Minibinder replacements against a Parcubacteria ferredoxin:thioredoxin reductase

Target, ferredoxin:thioredoxin reductase from the Parcubacteria group (possibly a single domain of the protein): MIMAMTNDNEKIEEIIREYEEYAKKNGFSLNPNKKVAERIVKSLLEREKRFGQRYCPCRKITGNFEEDKKIICPCEFHRQEIKRNGHCLCELFVKA

Starting minibinder, 63 residues: MKEKFKDFISKNLTEYSYPKIYLMLKKKYGVTKEEFLELVAEDLPDNEFAKEMIKEKVEKLNN

The two are predicted to dock like this:
């Protein structure tokens, strides 16, 4: 339990590294605006703390898990959105 | 009325971004930027950054 009291900044940095690695592996990139990327990841962490999963901050949580599981980051739609629009809905991931 | 527009927003977020959905609602139903942003805010009560980002993108639209 003491470890669960560690600061959010360390967790945010860990999640950013996780998503940078994921993006590189999959042929896209994290948002190059570091301030924006950090705020998005902070929003994901807040949703994880409140709702138990890193639900996409720009999508509605319905309370029905069969629907909500589709929006756990990286969401079901992010690859299609990156290809079509150059970025996912919240803009965490962008076209390389 | 509100629920109808919120359902429209949620359904179309699988394909379109918020500015595009606003333009669709404006064209079809005359929804204003303020009305659209209020609907979005009601669906994202826990996420101030997302609301700020969506607001900036919609307000940046030409009109």
């Amino acid at each position: 339990m003491i470890m669960a009291m560690t600061n959010d900044n360390e967790k945010i940095e860990e999640i950013i590294r996780e998503y940078e690695e994921y993006a590189k592996k999959n042929g896209f990139s994290l948002n190059p605006n570091k301030k924006v990327a950090e705020r998005i990841v902070k929003s994901l962490l807040e949703r994880e703390k409140r709702f138990g999963q890193r639900y996409c901050p720009c999508r509605k949580i319905t309370g029905n898990f069969e629907e909500d599981k589709k929006i756990i980051c990286p969401c079901e739609f992010h690859r299609q959105e990156i290809k079509r629009n150059g970025h996912c809905l919240c803009e965490l991931f962008v076209k390389a | 009325m509100k629920e109808k527009f919120k359902d429209f927003i949620s359904k179309n977020l699988t394909e379109y971004s918020y500015p595009k959905i606003y333009l669709m609602l404006k064209k079809k139903y005359g929804v204003t930027k303020e009305e659209f942003l209020e609907l979005v805010a009601e669906d994202l009560p826990d996420n101030e950054f997302a609301k700020e980002m969506i607001k900036e993108k919609v307000e940046k639209l030409n009109n």

The site on the target centered on two loops, one running from Pro57 through Cys58 and Arg59 to Lys60, the other holding His87, Leu89, Cys90 and Glu91. Helices contributed Arg39, Ile40, Ser43, Arg47, Arg50 and Phe51 from one part of the chain, and Phe77, Gln80, Glu81, Arg84 and Asn85 from another. The surface thus mixed nonpolar side chains with many positive charges.

All structures and binding effects described here were computational predictions, with no experimental measurement behind them. Each mutant carried one replacement in the binder and was compared with the parent sequence, meaning the best design up to that point.

1. K57R was made in binder helix 4, where Lys57 formed a salt bridge with the target's Glu91. Predicted binding was essentially unchanged, and the parent sequence was kept. Arg57 made the same salt bridge. Both side chains are long and positive, so either could probably reach the carboxylate, and the broader guanidinium group brought no evident advantage.

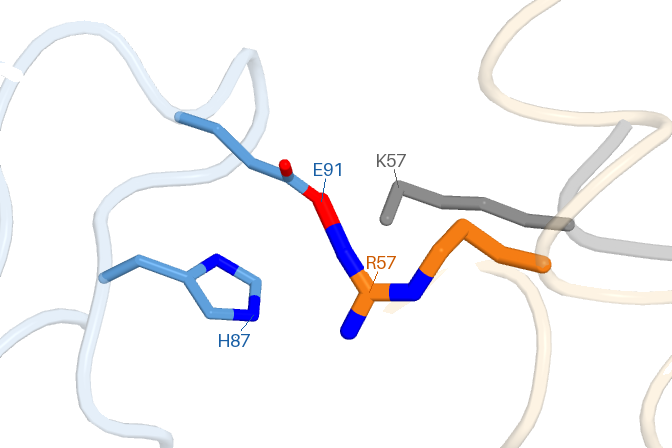
The K57R replacement near target His87 and Glu91, with the old side chain in gray, the new one in orange and target residues in blue. In every panel, a dashed line is a polar contact in that particular model; the text follows the consensus of the predictions, so the two can differ.

2. L13D replaced a leucine in binder helix 1 that rested against target Leu89 and hydrogen-bonded through its backbone to target Arg59. The mutant scored below the parent sequence and was dropped. The complex could not be modelled reliably, so the contacts of Asp13 were unknown. A short, charged side chain would be a poor partner for Leu89, and loss of the leucine-to-leucine packing was a plausible cause.

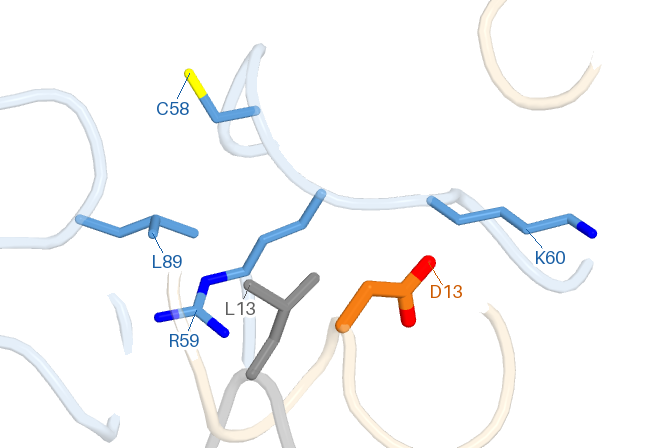
L13D, shown with target Cys58, Arg59, Lys60 and Leu89.

3. F49W changed the aromatic ring in binder helix 4 that lay against target Arg39 and Ile40. The two sequences scored about level, so Phe49 stayed. Trp49 covered the same target residues, while the salt bridge from binder Glu52 to target Arg39 disappeared. The patch apparently had room for a larger ring, though the added surface gave no net gain.

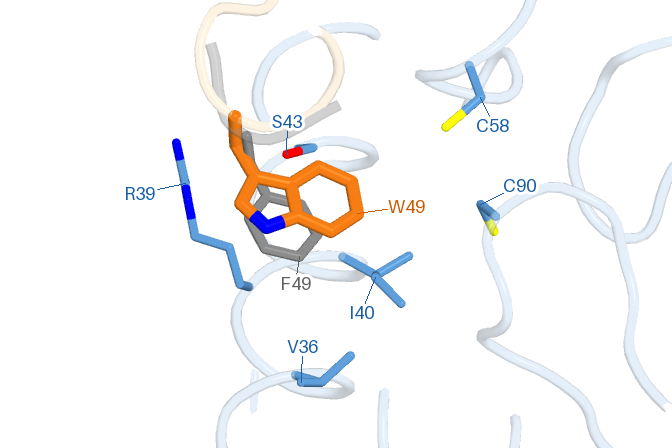
F49W, shown with target Val36, Arg39, Ile40, Ser43, Cys58 and Cys90.

4. E15I altered a glutamate in binder helix 1 that only grazed target Arg84 and Asn85. It was predicted to leave binding much as it was and was not adopted. Ile15 made a backbone hydrogen bond to Arg84, an interaction that did not directly involve its side chain. The glutamate had been so loosely engaged that there was probably little to lose.

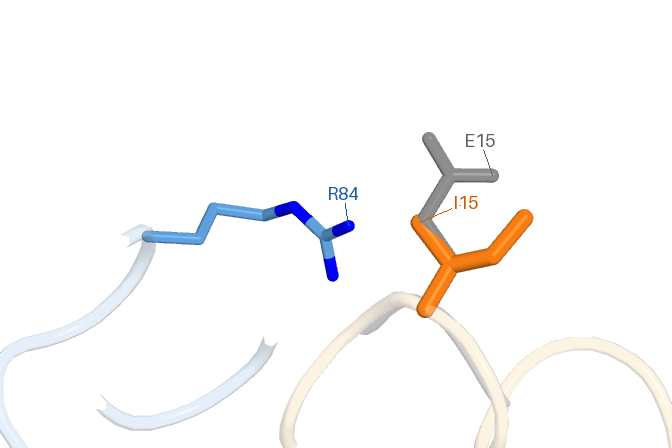
E15I, shown with target Arg84.

5. L13S put serine in place of binder Leu13, the residue that contacted target Leu89 and bonded through its backbone to Arg59. Predicted binding was weaker, and the leucine was retained. No dependable binding geometry emerged. Since neutral serine fared poorly just as aspartate had, charge alone could not explain both results. The likelier shared cause was removal of a bulky nonpolar side chain from beside Leu89.

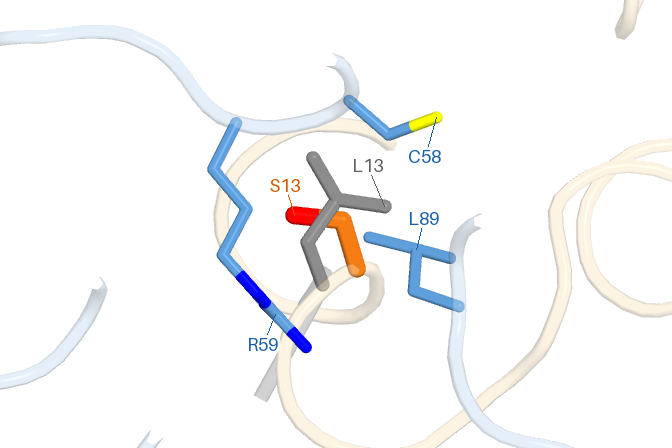
L13S, shown with target Cys58, Arg59 and Leu89.

6. E15A trimmed binder Glu15, with its marginal contacts to target Arg84 and Asn85, down to a methyl group. The mutant scored on a par with the parent sequence, which stayed in place. Ala15 brushed the same residues just as lightly. Together with the isoleucine result, this suggested that the side chain at position 15 contributed little in the starting design.

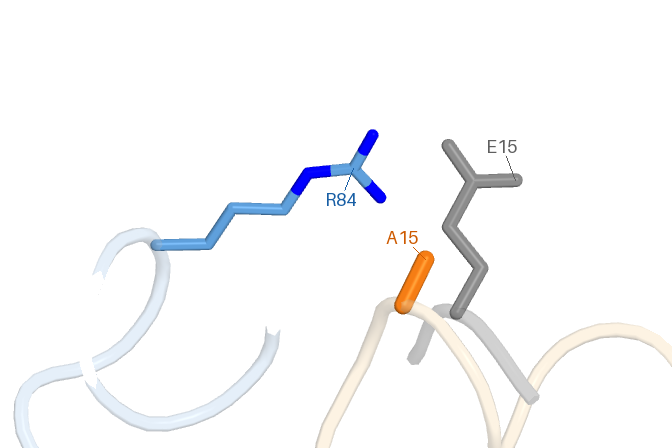
E15A, shown with target Arg84.

7. S10W placed a large aromatic group in binder helix 1, where Ser10 had made only slight contact with target Lys60. Predicted binding hardly moved, and the replacement was set aside. Trp10 did lie against target Arg59 and Lys60, as an indole ring often does with long basic side chains. Such residues tend to be flexible and exposed, which may be why covering them added so little.

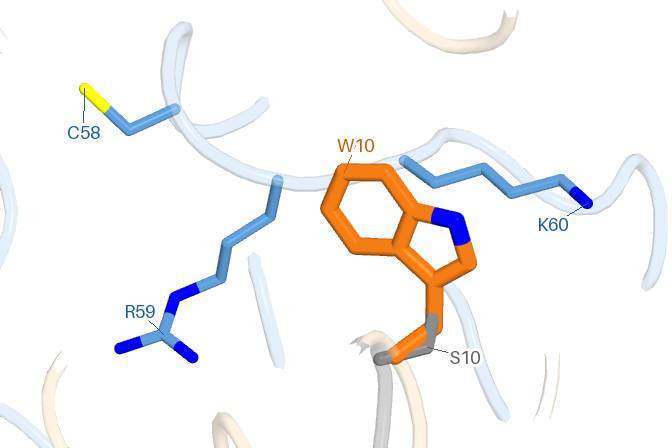
S10W, shown with target Cys58, Arg59 and Lys60.

8. Y18V was made in binder helix 2. Tyr18 had hydrogen-bonded to the backbone of target Cys58 and packed against Leu89, linking the two target loops. The replacement was predicted to diminish binding and was discarded. The placement of the mutant on the target was uncertain. Valine is nonpolar but short and has no hydroxyl, so it probably could neither supply the hydrogen bond nor fill the space left by the ring.

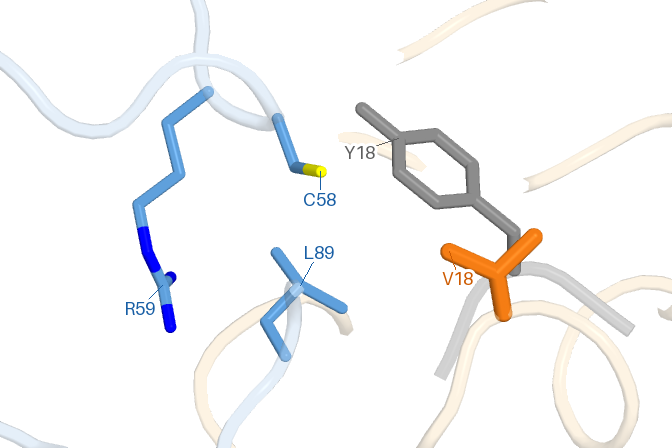
Y18V, shown with target Cys58, Arg59 and Leu89.

9. I21T introduced a smaller, more polar side chain in binder helix 2, at a position where Ile21 had no consistent contact with the target. This mutant scored above the starting design and became the new parent sequence. Thr21 also stayed clear of the target, and the differences appeared in helix 1. Binder Thr14 gained a hydrogen bond to target Arg59 and packing against Gln80, while Leu13 lost its backbone bond to Arg59. The replacement may have let helix 1 settle differently, but the contacts did not establish how.

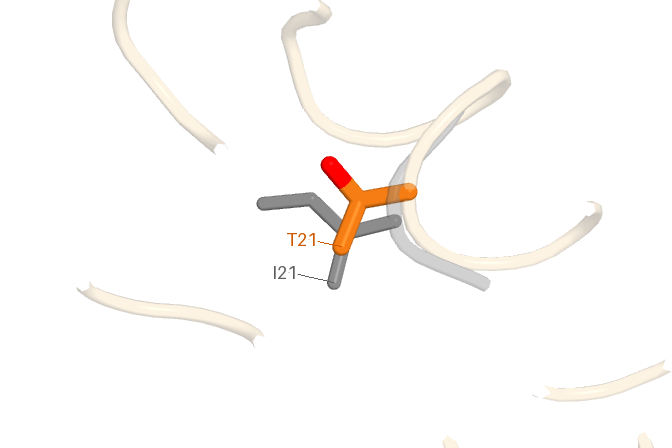
I21T, with no target residue near enough to be drawn.

10. F49D exchanged the binder's ring against target Arg39 and Ile40 for a small acidic group. Predicted binding was much weaker, and the I21T parent sequence was kept. The mutant gave no trustworthy model of the complex. Aspartate might in principle have paired with Arg39, but it could not cover Ile40 or the hydrocarbon stem of the arginine. With tryptophan tolerated earlier, the position seemed to need a broad nonpolar face more than a complementary charge.

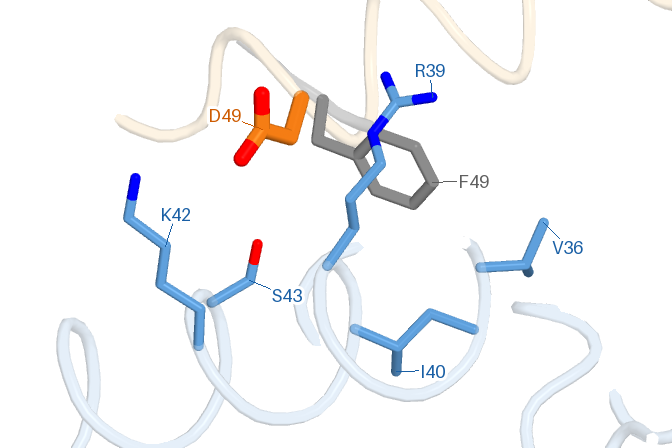
F49D, shown with target Val36, Arg39, Ile40, Lys42 and Ser43.

11. D43Q removed the charge from a residue in binder helix 3 that both packed against target Lys60 and formed a salt bridge with it. No appreciable change in binding was predicted, and Asp43 was retained. Gln43 still lay against Lys60, without the salt bridge. The ion pair therefore looked dispensable, at least when a longer polar side chain maintained the contact.

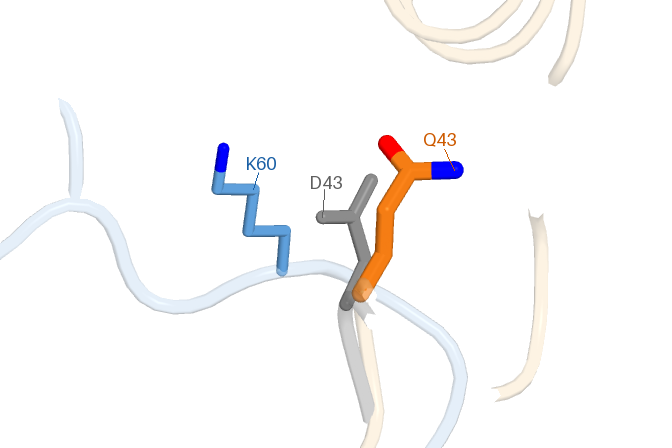
D43Q, shown with target Lys60.

12. E15I was tried again, now in the I21T background, where binder Glu15 packed against target Arg84 and formed a salt bridge with it. This time the replacement was predicted to diminish binding, and it was rejected. Ile15 instead sat against target Cys58 and made a backbone-to-backbone hydrogen bond with it, which pointed to a shifted pose. Binder Thr14 lost its contacts with target Arg59 and Gln80, and binder Asp46 no longer touched target Phe51. A replacement that had been neutral when the glutamate was barely engaged thus became costly, probably because the salt bridge now helped hold helix 1 in position.

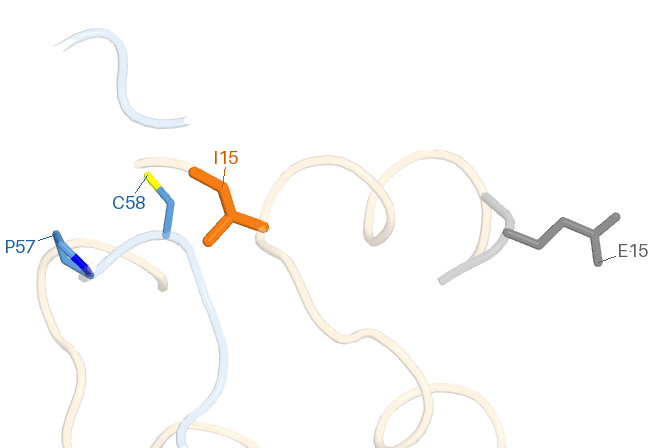
E15I, shown with target Pro57 and Cys58, with the parent binder superimposed on the mutant's pose.

13. D43N swapped binder Asp43, the salt-bridge and packing partner of target Lys60, for a neutral amide of the same size. The mutant scored below the parent sequence and was not carried forward. Asn43 kept the packing but not the salt bridge, and binder Asn47 gained contact with target Pro57. Loss of charge could not be the whole explanation, since glutamine had been tolerated. Perhaps the longer glutamine compensated in a way asparagine could not, though the contacts did not show this.

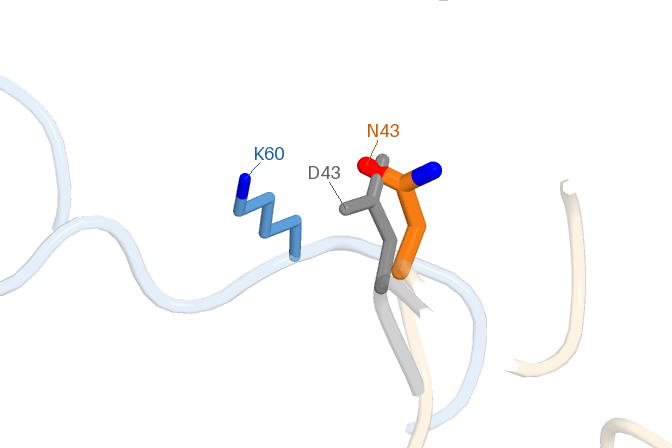
D43N, shown with target Lys60.

14. N47S shortened a residue in the binder loop between helices 3 and 4, where Asn47 hydrogen-bonded to target Ser43. It was predicted to boost binding greatly, and the design carrying I21T + N47S became the parent sequence. Ser47 hydrogen-bonded to the backbone of target Pro57 instead. In helix 4, binder Met53 gained packing against target Glu91, while Ala50 lost a contact with Pro57. A short hydroxyl bound to a relatively fixed backbone group may have anchored the loop more precisely and let the following helix sit better.

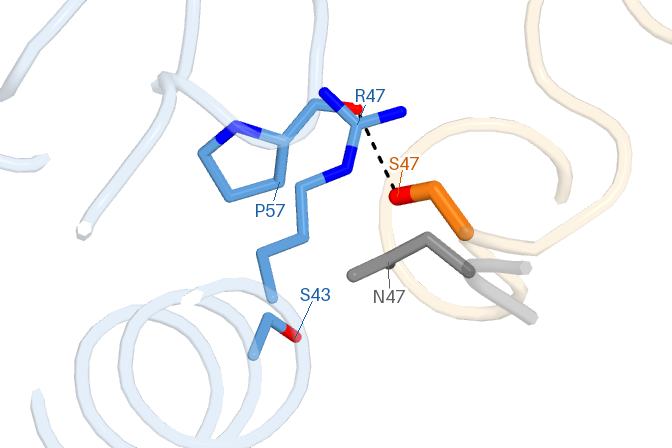
N47S, shown with target Ser43, Arg47 and Pro57.

15. D46I changed the neighboring binder loop residue, which formed a salt bridge with target Arg47 and lay against Phe51. The mutant scored far below the parent sequence, so Asp46 remained. Its bound arrangement could not be predicted with confidence. Isoleucine might have suited Phe51, but it offered nothing to the charge of Arg47, and its branched shape may also have strained the loop. This one replacement could not separate those effects.

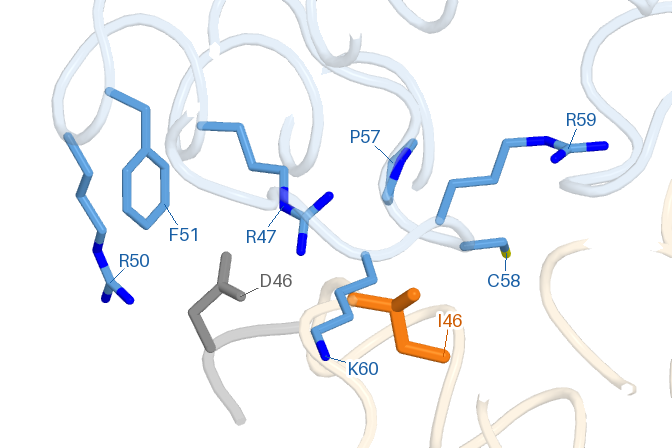
D46I, superimposed on the parent's pose and shown with target Arg47, Arg50, Phe51, Pro57, Cys58, Arg59 and Lys60.

16. Y18M put a long, flexible side chain in place of binder Tyr18, which bonded to the backbone of target Cys58 and contacted Leu89. Predicted binding fell sharply, and the tyrosine was kept. No reliable complex was obtained. Methionine has more reach than valine, yet neither could stand in for tyrosine, suggesting that nonpolar character was not enough. Both lacked the ring as well as the hydroxyl, so the share due to each remained open.

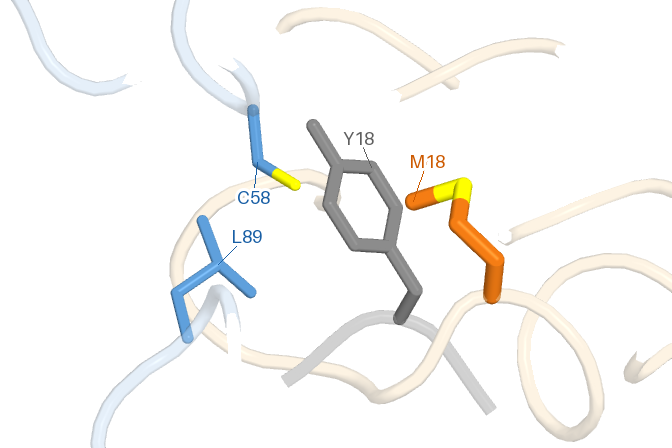
Y18M, shown with target Cys58 and Leu89.

17. K57R was repeated in the I21T + N47S background, where binder Lys57 still paired with target Glu91. The mutant scored about the same as the parent sequence, which was retained. Arg57 again preserved the salt bridge. The two basic residues appeared interchangeable here in both backgrounds.

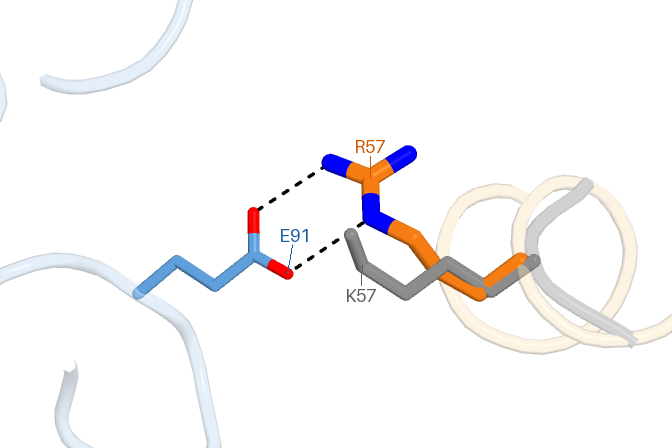
K57R, shown with target Glu91.

The best design overall carried I21T + N47S. It scored far above the starting design, and its interface was predicted with confidence.

Final sequence: MKEKFKDFISKNLTEYSYPKTYLMLKKKYGVTKEEFLELVAEDLPDSEFAKEMIKEKVEKLNN

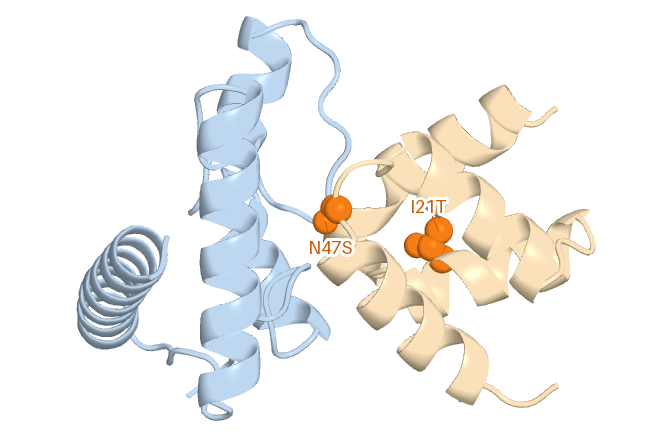
The whole final complex, with the target in pale blue, the binder in pale orange and the side chains changed by I21T and N47S as orange spheres.

The predictions favored a binder that combined nonpolar packing with hydrogen bonds to the backbone of the target's Pro57–Cys58 segment. Binder position 18 did best with tyrosine, reaching both Cys58 and Leu89, and position 47 preferred serine, bonded to Pro57, over asparagine. Position 13 favored a bulky nonpolar residue such as leucine against target Leu89, and position 49 a large ring, phenylalanine or tryptophan, over target Arg39 and Ile40. Threonine was preferred to isoleucine at binder position 21, apparently through an indirect effect. Binder Thr14, Leu44, Ala50, Glu52 and Met53 also contacted the target but were never varied.

Among charged contacts, the predictions favored binder Asp46 opposite target Arg47, and binder Glu15 once it had engaged target Arg84. Position 43 accepted aspartate or glutamine beside target Lys60, and position 57 accepted lysine or arginine beside target Glu91. They argued against small polar or acidic residues at binder positions 13 and 49, aliphatic substitutes for Tyr18, asparagine at 43, and isoleucine in place of the paired acids at 15 and 46. Extra aromatic bulk at binder position 10 or 49 brought no predicted benefit.